# Binding a hydrophobic patch on a Microvenator marinus phosphatase domain

This site on the tyrosine specific protein phosphatases domain-containing protein of Microvenator marinus mixes nonpolar side chains with exposed backbone and a polar helix face. A binder has to cover the greasy surface without stranding the neighboring polar groups, which give up water as the interface closes.

Target sequence: MTMLNHYMIWPGLIAGEYPGSPNESEVHPKLAFLSQLGVTLYVDLTEPGELKPYTEFLNEFPQAKHRRFPIVDQSVPKDFKIVSDILHAINDEMSEGGTAYVHCWGGVGRTGLVAACWLCQLGQPAESALDTVQALYATTPKVRRIPNSPENEEQRDFVRQWAGLLLT

Starting binder, an 80-residue minibinder with three helices: MFRRLEENFEFHLRILKRRFKRNPSFSREILEAWYAAALVFFKNYAKHNPDSSPEDRRRLRKLRKKFEKLFEELFEALKR

All structures and effects described here are computed, with each design judged at its predicted interface, and none is measured. Substitutions are made in the binder and compared with the template, the best design up to that point.

## The patch around target Trp10 and its edges

The first design makes Ala38Val in helix 2, where the alanine rests against target Trp10. The substitution is predicted to be beneficial, and this becomes the template. Valine reaches both Trp10 and Pro11 of the target, probably filling space that a methyl group leaves open. Binder His12 also gains a hydrogen bond to that tryptophan, although binder Phe67 and Phe71 ease away from the proline.

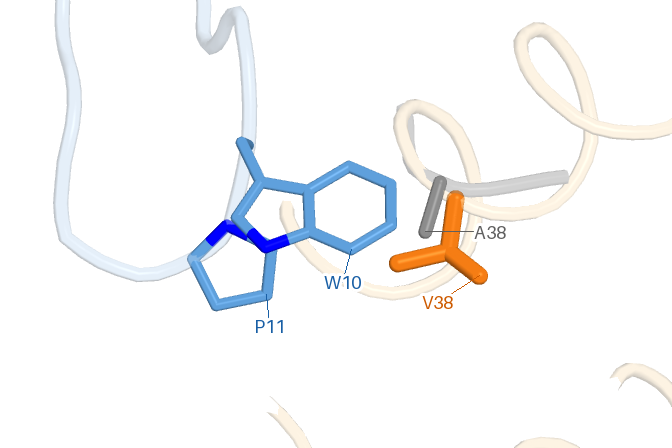
Ala38Val beside target Trp10 and Pro11, with the old side chain in gray, the new one in orange and target residues in blue. Here and below, any dashes link polar atoms that lie close in one sampled model; some don't hold up in repeat predictions, and the text doesn't count them.

Phe41Leu and Tyr45Trp come together in helix 2. Phe41 contacts target Trp10, Leu119, Leu122 and Gln124, while Tyr45 lies along target Gln124 and Pro125 and hydrogen-bonds to Ser128. The pair scores below the template. Trp45 preserves the tyrosine's contacts, but Leu41 reaches neither target leucine. Lost hydrophobic packing is the likely cost, though the substitutions are not tested separately.

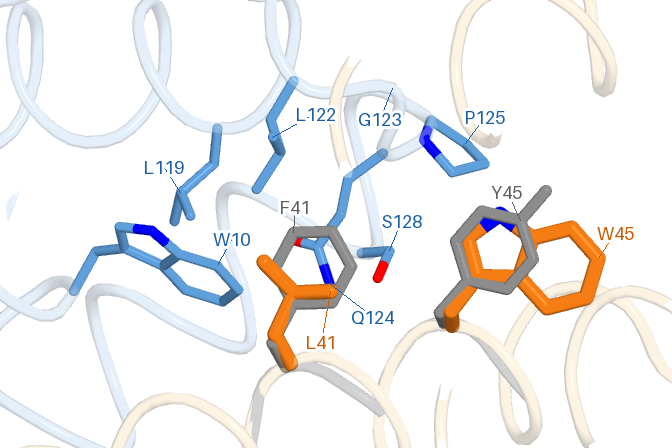
Phe41Leu and Tyr45Trp with target Trp10, Leu119, Leu122, Gln124 and Pro125.

Next, Leu5His in helix 1 accompanies Phe67Trp in helix 3, replacing residues that touch target Gly123 and Trp10, respectively. This is predicted to be very harmful. Both contacts survive, and His5 adds a hydrogen bond to the glycine backbone, while binder Phe9 loses target Trp10. The contacts do not explain so large a drop.

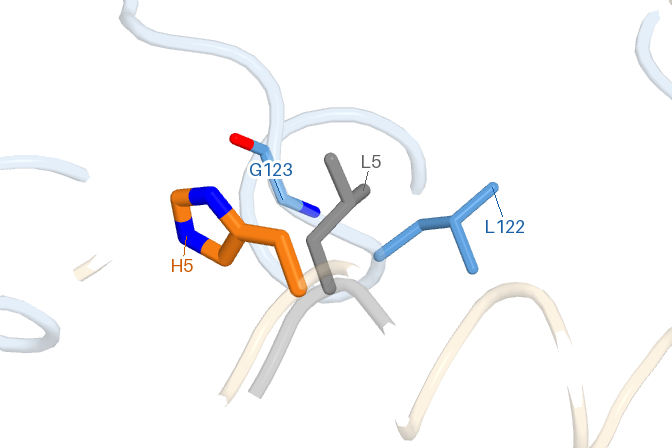
Leu5His next to target Leu122 and Gly123.

Arg4Lys alters a helix 1 residue that only grazes target Cys120, Gln121, Gly123 and Leu166. The prediction is neutral. Lysine keeps the charge and finds no lasting partner, which suggests that the arginine's glancing contacts contribute little.

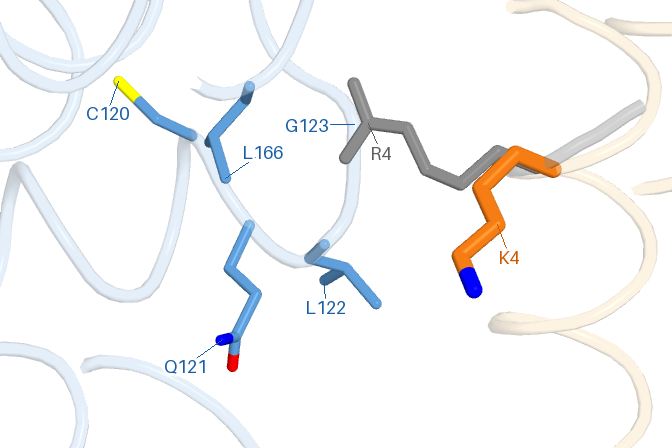
Arg4Lys near target Cys120, Gln121, Gly123 and Leu166.

Another design pairs Phe41Tyr with Asn44His. Phe41 sits against the target's Trp10, Leu119 and Leu122, and Asn44 hydrogen-bonds to target Ser128 and Thr132. The result scores level with the template. Tyr41 retains the ring's packing and adds hydrogen bonds to the backbone of target Leu122 and Gln124, while His44 trades the Thr132 bond for one to target Asp131. Small packing losses along helix 1 may offset any gain.

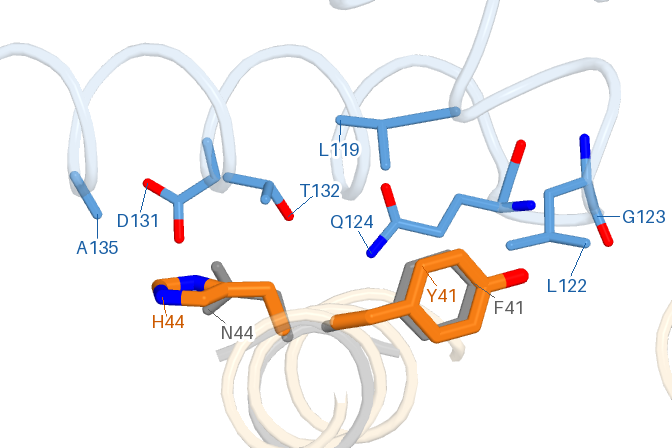
Phe41Tyr and Asn44His among target Leu119, Leu122, Gln124, Asp131 and Thr132.

His12Tyr is combined with Tyr45Glu. His12, in helix 1, hydrogen-bonds to target Trp10 and touches Met94 and Trp118, while Tyr45 covers target Gln124 and Pro125. This design comes out behind in the prediction. Tyr12 packs well but exchanges the Trp10 bond for one to target Asn91, and Glu45 hardly reaches the target. Either the missing bond or the uncovered proline could be responsible.

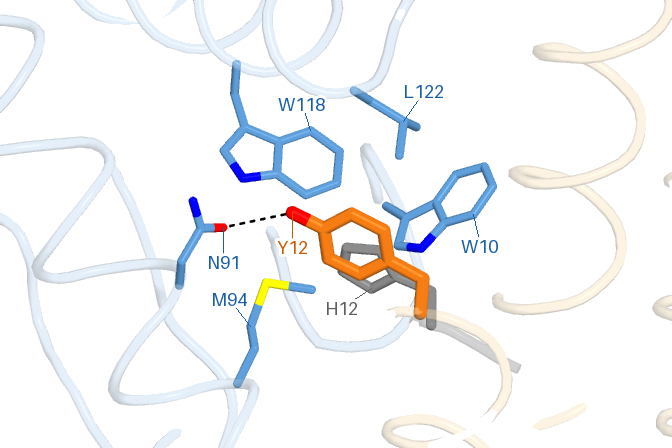
His12Tyr with target Trp10, Asn91, Met94, Trp118 and Leu122.

## Around target Met8 and the neighboring helices

Trp34Met and Ala36Leu both fall in helix 2, where Trp34 lies against target Met8 and Pro11 and Ala36 has no stable contact. Together they are predicted to be helpful, giving a new template. Methionine keeps the tryptophan's partners with a slimmer, more flexible side chain, and Leu36 reaches target Leu136. The added nonpolar contact is a plausible reason, but a better fit at 34 could matter too.

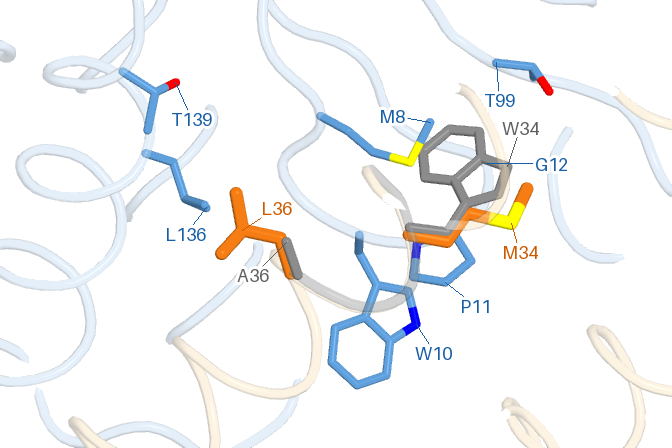
Trp34Met and Ala36Leu with target Met8, Pro11 and Leu136.

His12Gln comes with Leu78Ala. The histidine now touches target Trp10, Met94, Trp118 and Leu122, whereas Leu78, in helix 3, is off the interface. The pair is predicted to be harmless. Gln12 keeps only its packing and hydrogen bond with target Trp10, and Ala78 touches nothing on the target. Since glutamine preserves the bond that tyrosine loses, that bond may matter more here than broad packing.

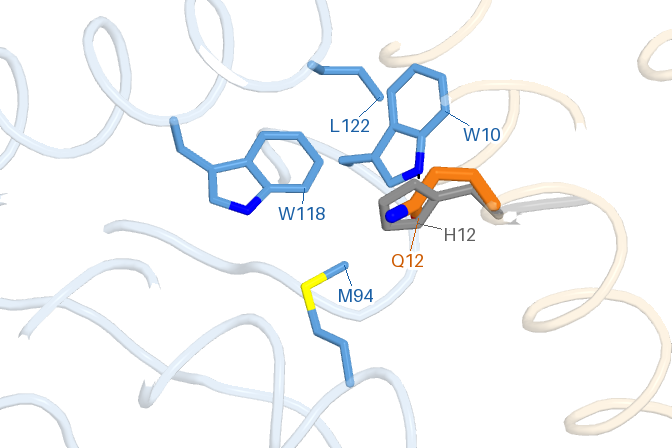
His12Gln beside target Trp10, Met94, Trp118 and Leu122.

Met1Gln and Ile30Leu replace the binder's N-terminal residue, which touches target Leu167, and a helix 2 residue that meets target Leu37. The design scores about the same as the template. Gln1 lets go of the target and Leu30 merely brushes it, so both original contacts appear dispensable.

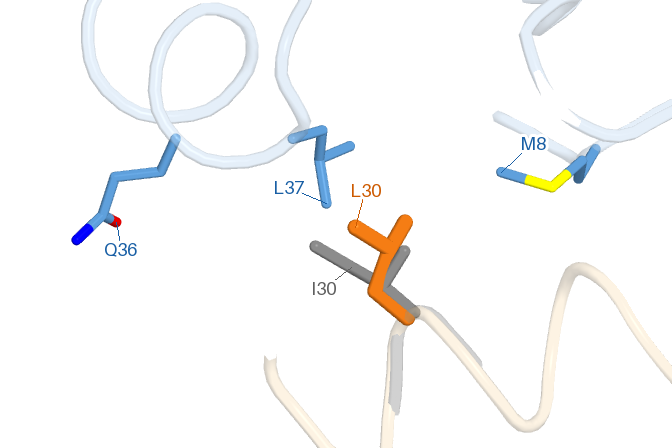
Ile30Leu near target Met8, Gln36 and Leu37.

Ser27Pro changes a loop residue with no target partner, and the accompanying Asn44Val removes an amide from a residue hydrogen-bonded to target Ser128 and Thr132. The predicted effect is neutral. Pro27 stays clear, while Val44 sits against target Ser128, Asp131 and Thr132 without hydrogen bonds. Packing may substitute for those bonds, even though binder Leu16, Leu36 and Val40 lose some contact.

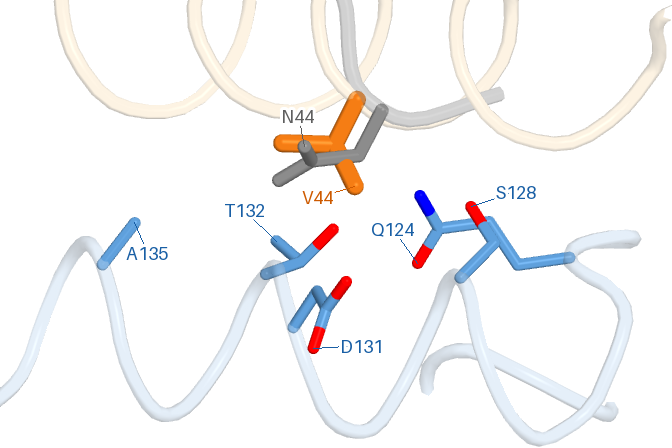
Asn44Val facing target Ser128, Asp131 and Thr132.

Ala33Phe and Val38Gln act on helix 2 residues that contact target Met8 and the target's Trp10 and Pro11, respectively. The design scores far below the template. Phe33 still meets the methionine, but Gln38 only skims the tryptophan and loses the proline. A polar amide probably suits this nonpolar spot poorly, although the bulk at 33 may also interfere.

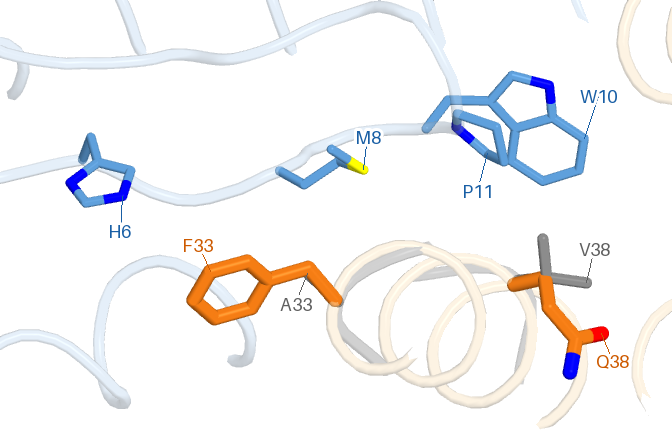
Ala33Phe and Val38Gln with target Met8, Trp10 and Pro11.

Ala37Asp and Asn44Asp follow, with Ala37 tucked against target Ile9 and Asn44 beside target Ser128, Asp131 and Thr132. The pair is predicted to be strongly deleterious. The binder can no longer be placed reliably, so new contacts are unknown. Asp37 would presumably bury a charge against nonpolar surface, and Asp44 could repel target Asp131.

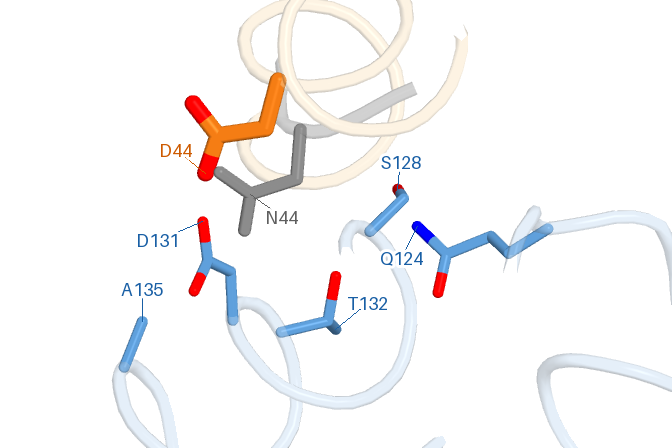
Asn44Asp, laid onto the template's pose, near target Ser128, Asp131 and Thr132.

## Along helix 1 and across to the target's polar face

Lys17Arg changes a helix 1 residue that has no regular target partner. It is predicted to be harmless. Arginine likewise stays off the interface and preserves the charge, so little change would be expected.

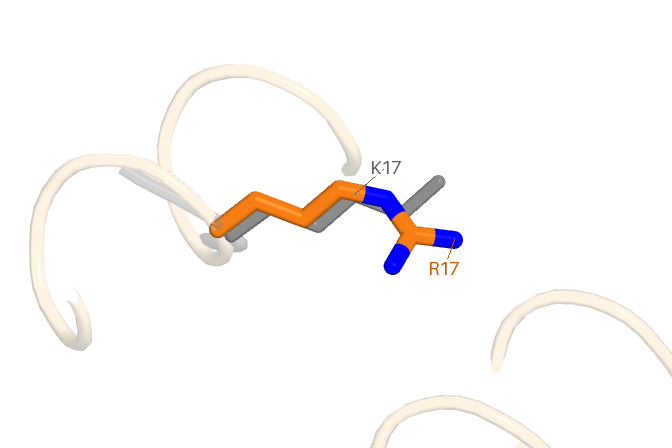
Lys17Arg, with no target residue close enough to be drawn.

Phe9Leu is paired with Lys79Arg. Phe9, in helix 1, leans on target Trp10 and Leu122, while Lys79, in helix 3, is away from the target. This design comes out ahead in the prediction and becomes the template. Leu9 keeps the same partners and Arg79 gains none, so the contacts leave the gain unexplained. Leucine may simply fit the space more comfortably.

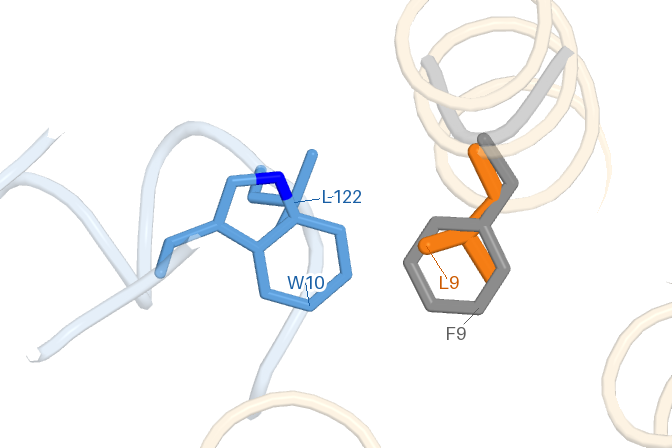
Phe9Leu against target Trp10 and Leu122.

Ile15Leu alters the helix 1 residue that rests on target Ser95. The score is essentially unchanged. Leucine makes the same contact, suggesting that this edge is indifferent to where the side chain branches.

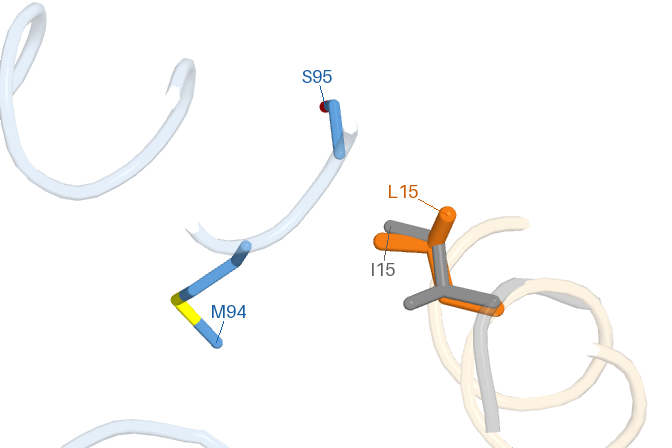
Ile15Leu beside target Met94 and Ser95.

Leu5Arg and Phe71Leu replace the leucine on target Gly123 and a helix 3 ring that just brushes target Pro11. They are predicted to be harmful. Arg5 keeps the glycine and reaches target Leu167, while Leu71 loses contact. Binder Asn8, His12 and Tyr45 lose hydrogen bonds to target Leu122, Trp10 and Ser128, respectively, hinting at a shift in seating that either substitution could cause.

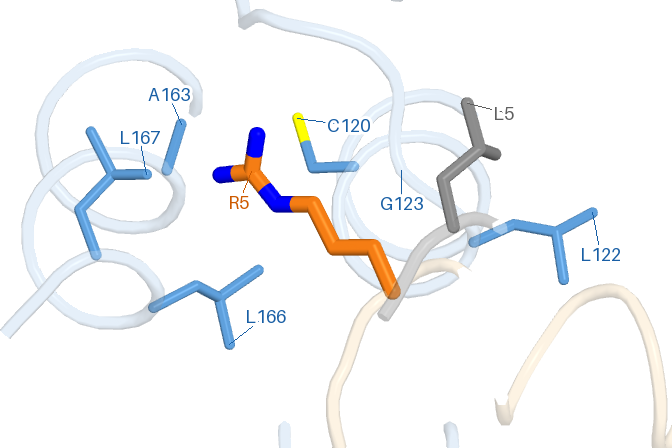
Leu5Arg with target Leu122, Gly123, Leu166 and Leu167.

Ile15Leu is also tried with Asn44Leu, the old residues touching target Ser95 and the target's Ser128, Asp131 and Thr132, respectively. The combination is neutral in the prediction. Leu15 keeps its contact, and Leu44 keeps its neighbors but loses the Thr132 hydrogen bond. The salt bridge from binder Lys47 to target Asp131 also disappears, so neither polar interaction seems essential.

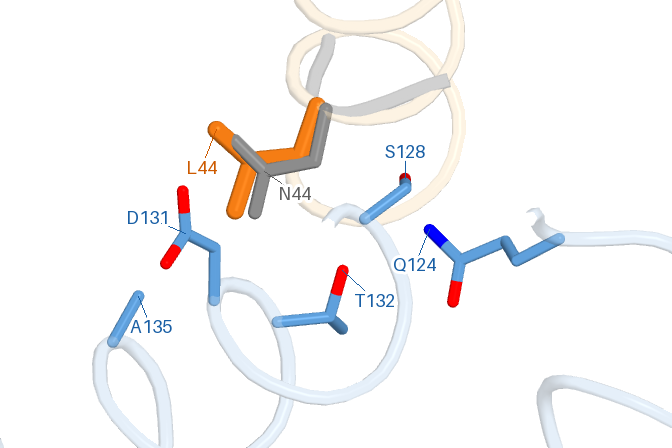
Asn44Leu facing target Ser128, Asp131 and Thr132.

## The assembled interface

The best design carries Phe9Leu, Trp34Met, Ala36Leu, Ala38Val and Lys79Arg. It scores far above the starting binder, and its interface is predicted with confidence.

Final sequence: MFRRLEENLEFHLRILKRRFKRNPSFSREILEAMYLAVLVFFKNYAKHNPDSSPEDRRRLRKLRKKFEKLFEELFEALRR

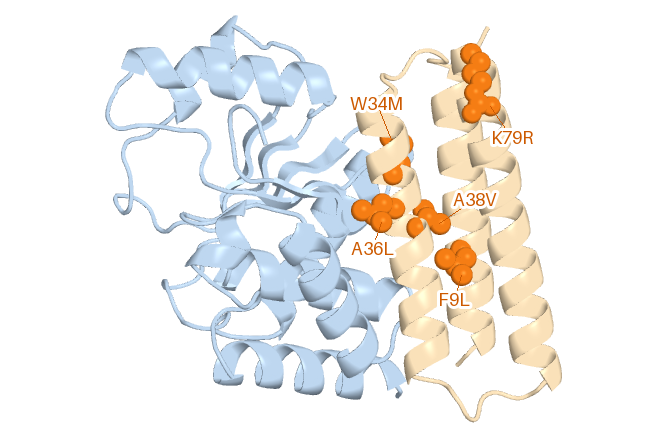
The final complex, with the target in pale blue, the binder in pale orange and side chains that differ from the start as orange spheres.

The predictions favor close nonpolar packing around the target's Trp10 and Pro11. At binder position 38 that means a compact hydrophobe such as valine, the only gain traced to a single substitution. They also favor leucine at 9, methionine at 34 and leucine at 36, though these arrive in pairs. Position 41 appears to need an aromatic ring that reaches target Leu119 and Leu122, and 45 a ring over target Pro125.

Among polar positions, 12 appears best served by histidine or glutamine hydrogen-bonding to target Trp10. Binder Asn8, Arg19 and Arg22 bond to exposed target backbone, but their importance is untested. Position 44 accepts varied uncharged side chains, and the substitutions tried at 1, 4, 15 and 30 make little difference.

The predictions argue against aspartates at 37 and 44, glutamine at 38 with a bulky 33, and polar replacements for Leu5 combined with changes to the aromatics of helix 3. Each of these warnings rests on paired substitutions, so it applies most firmly to the combination.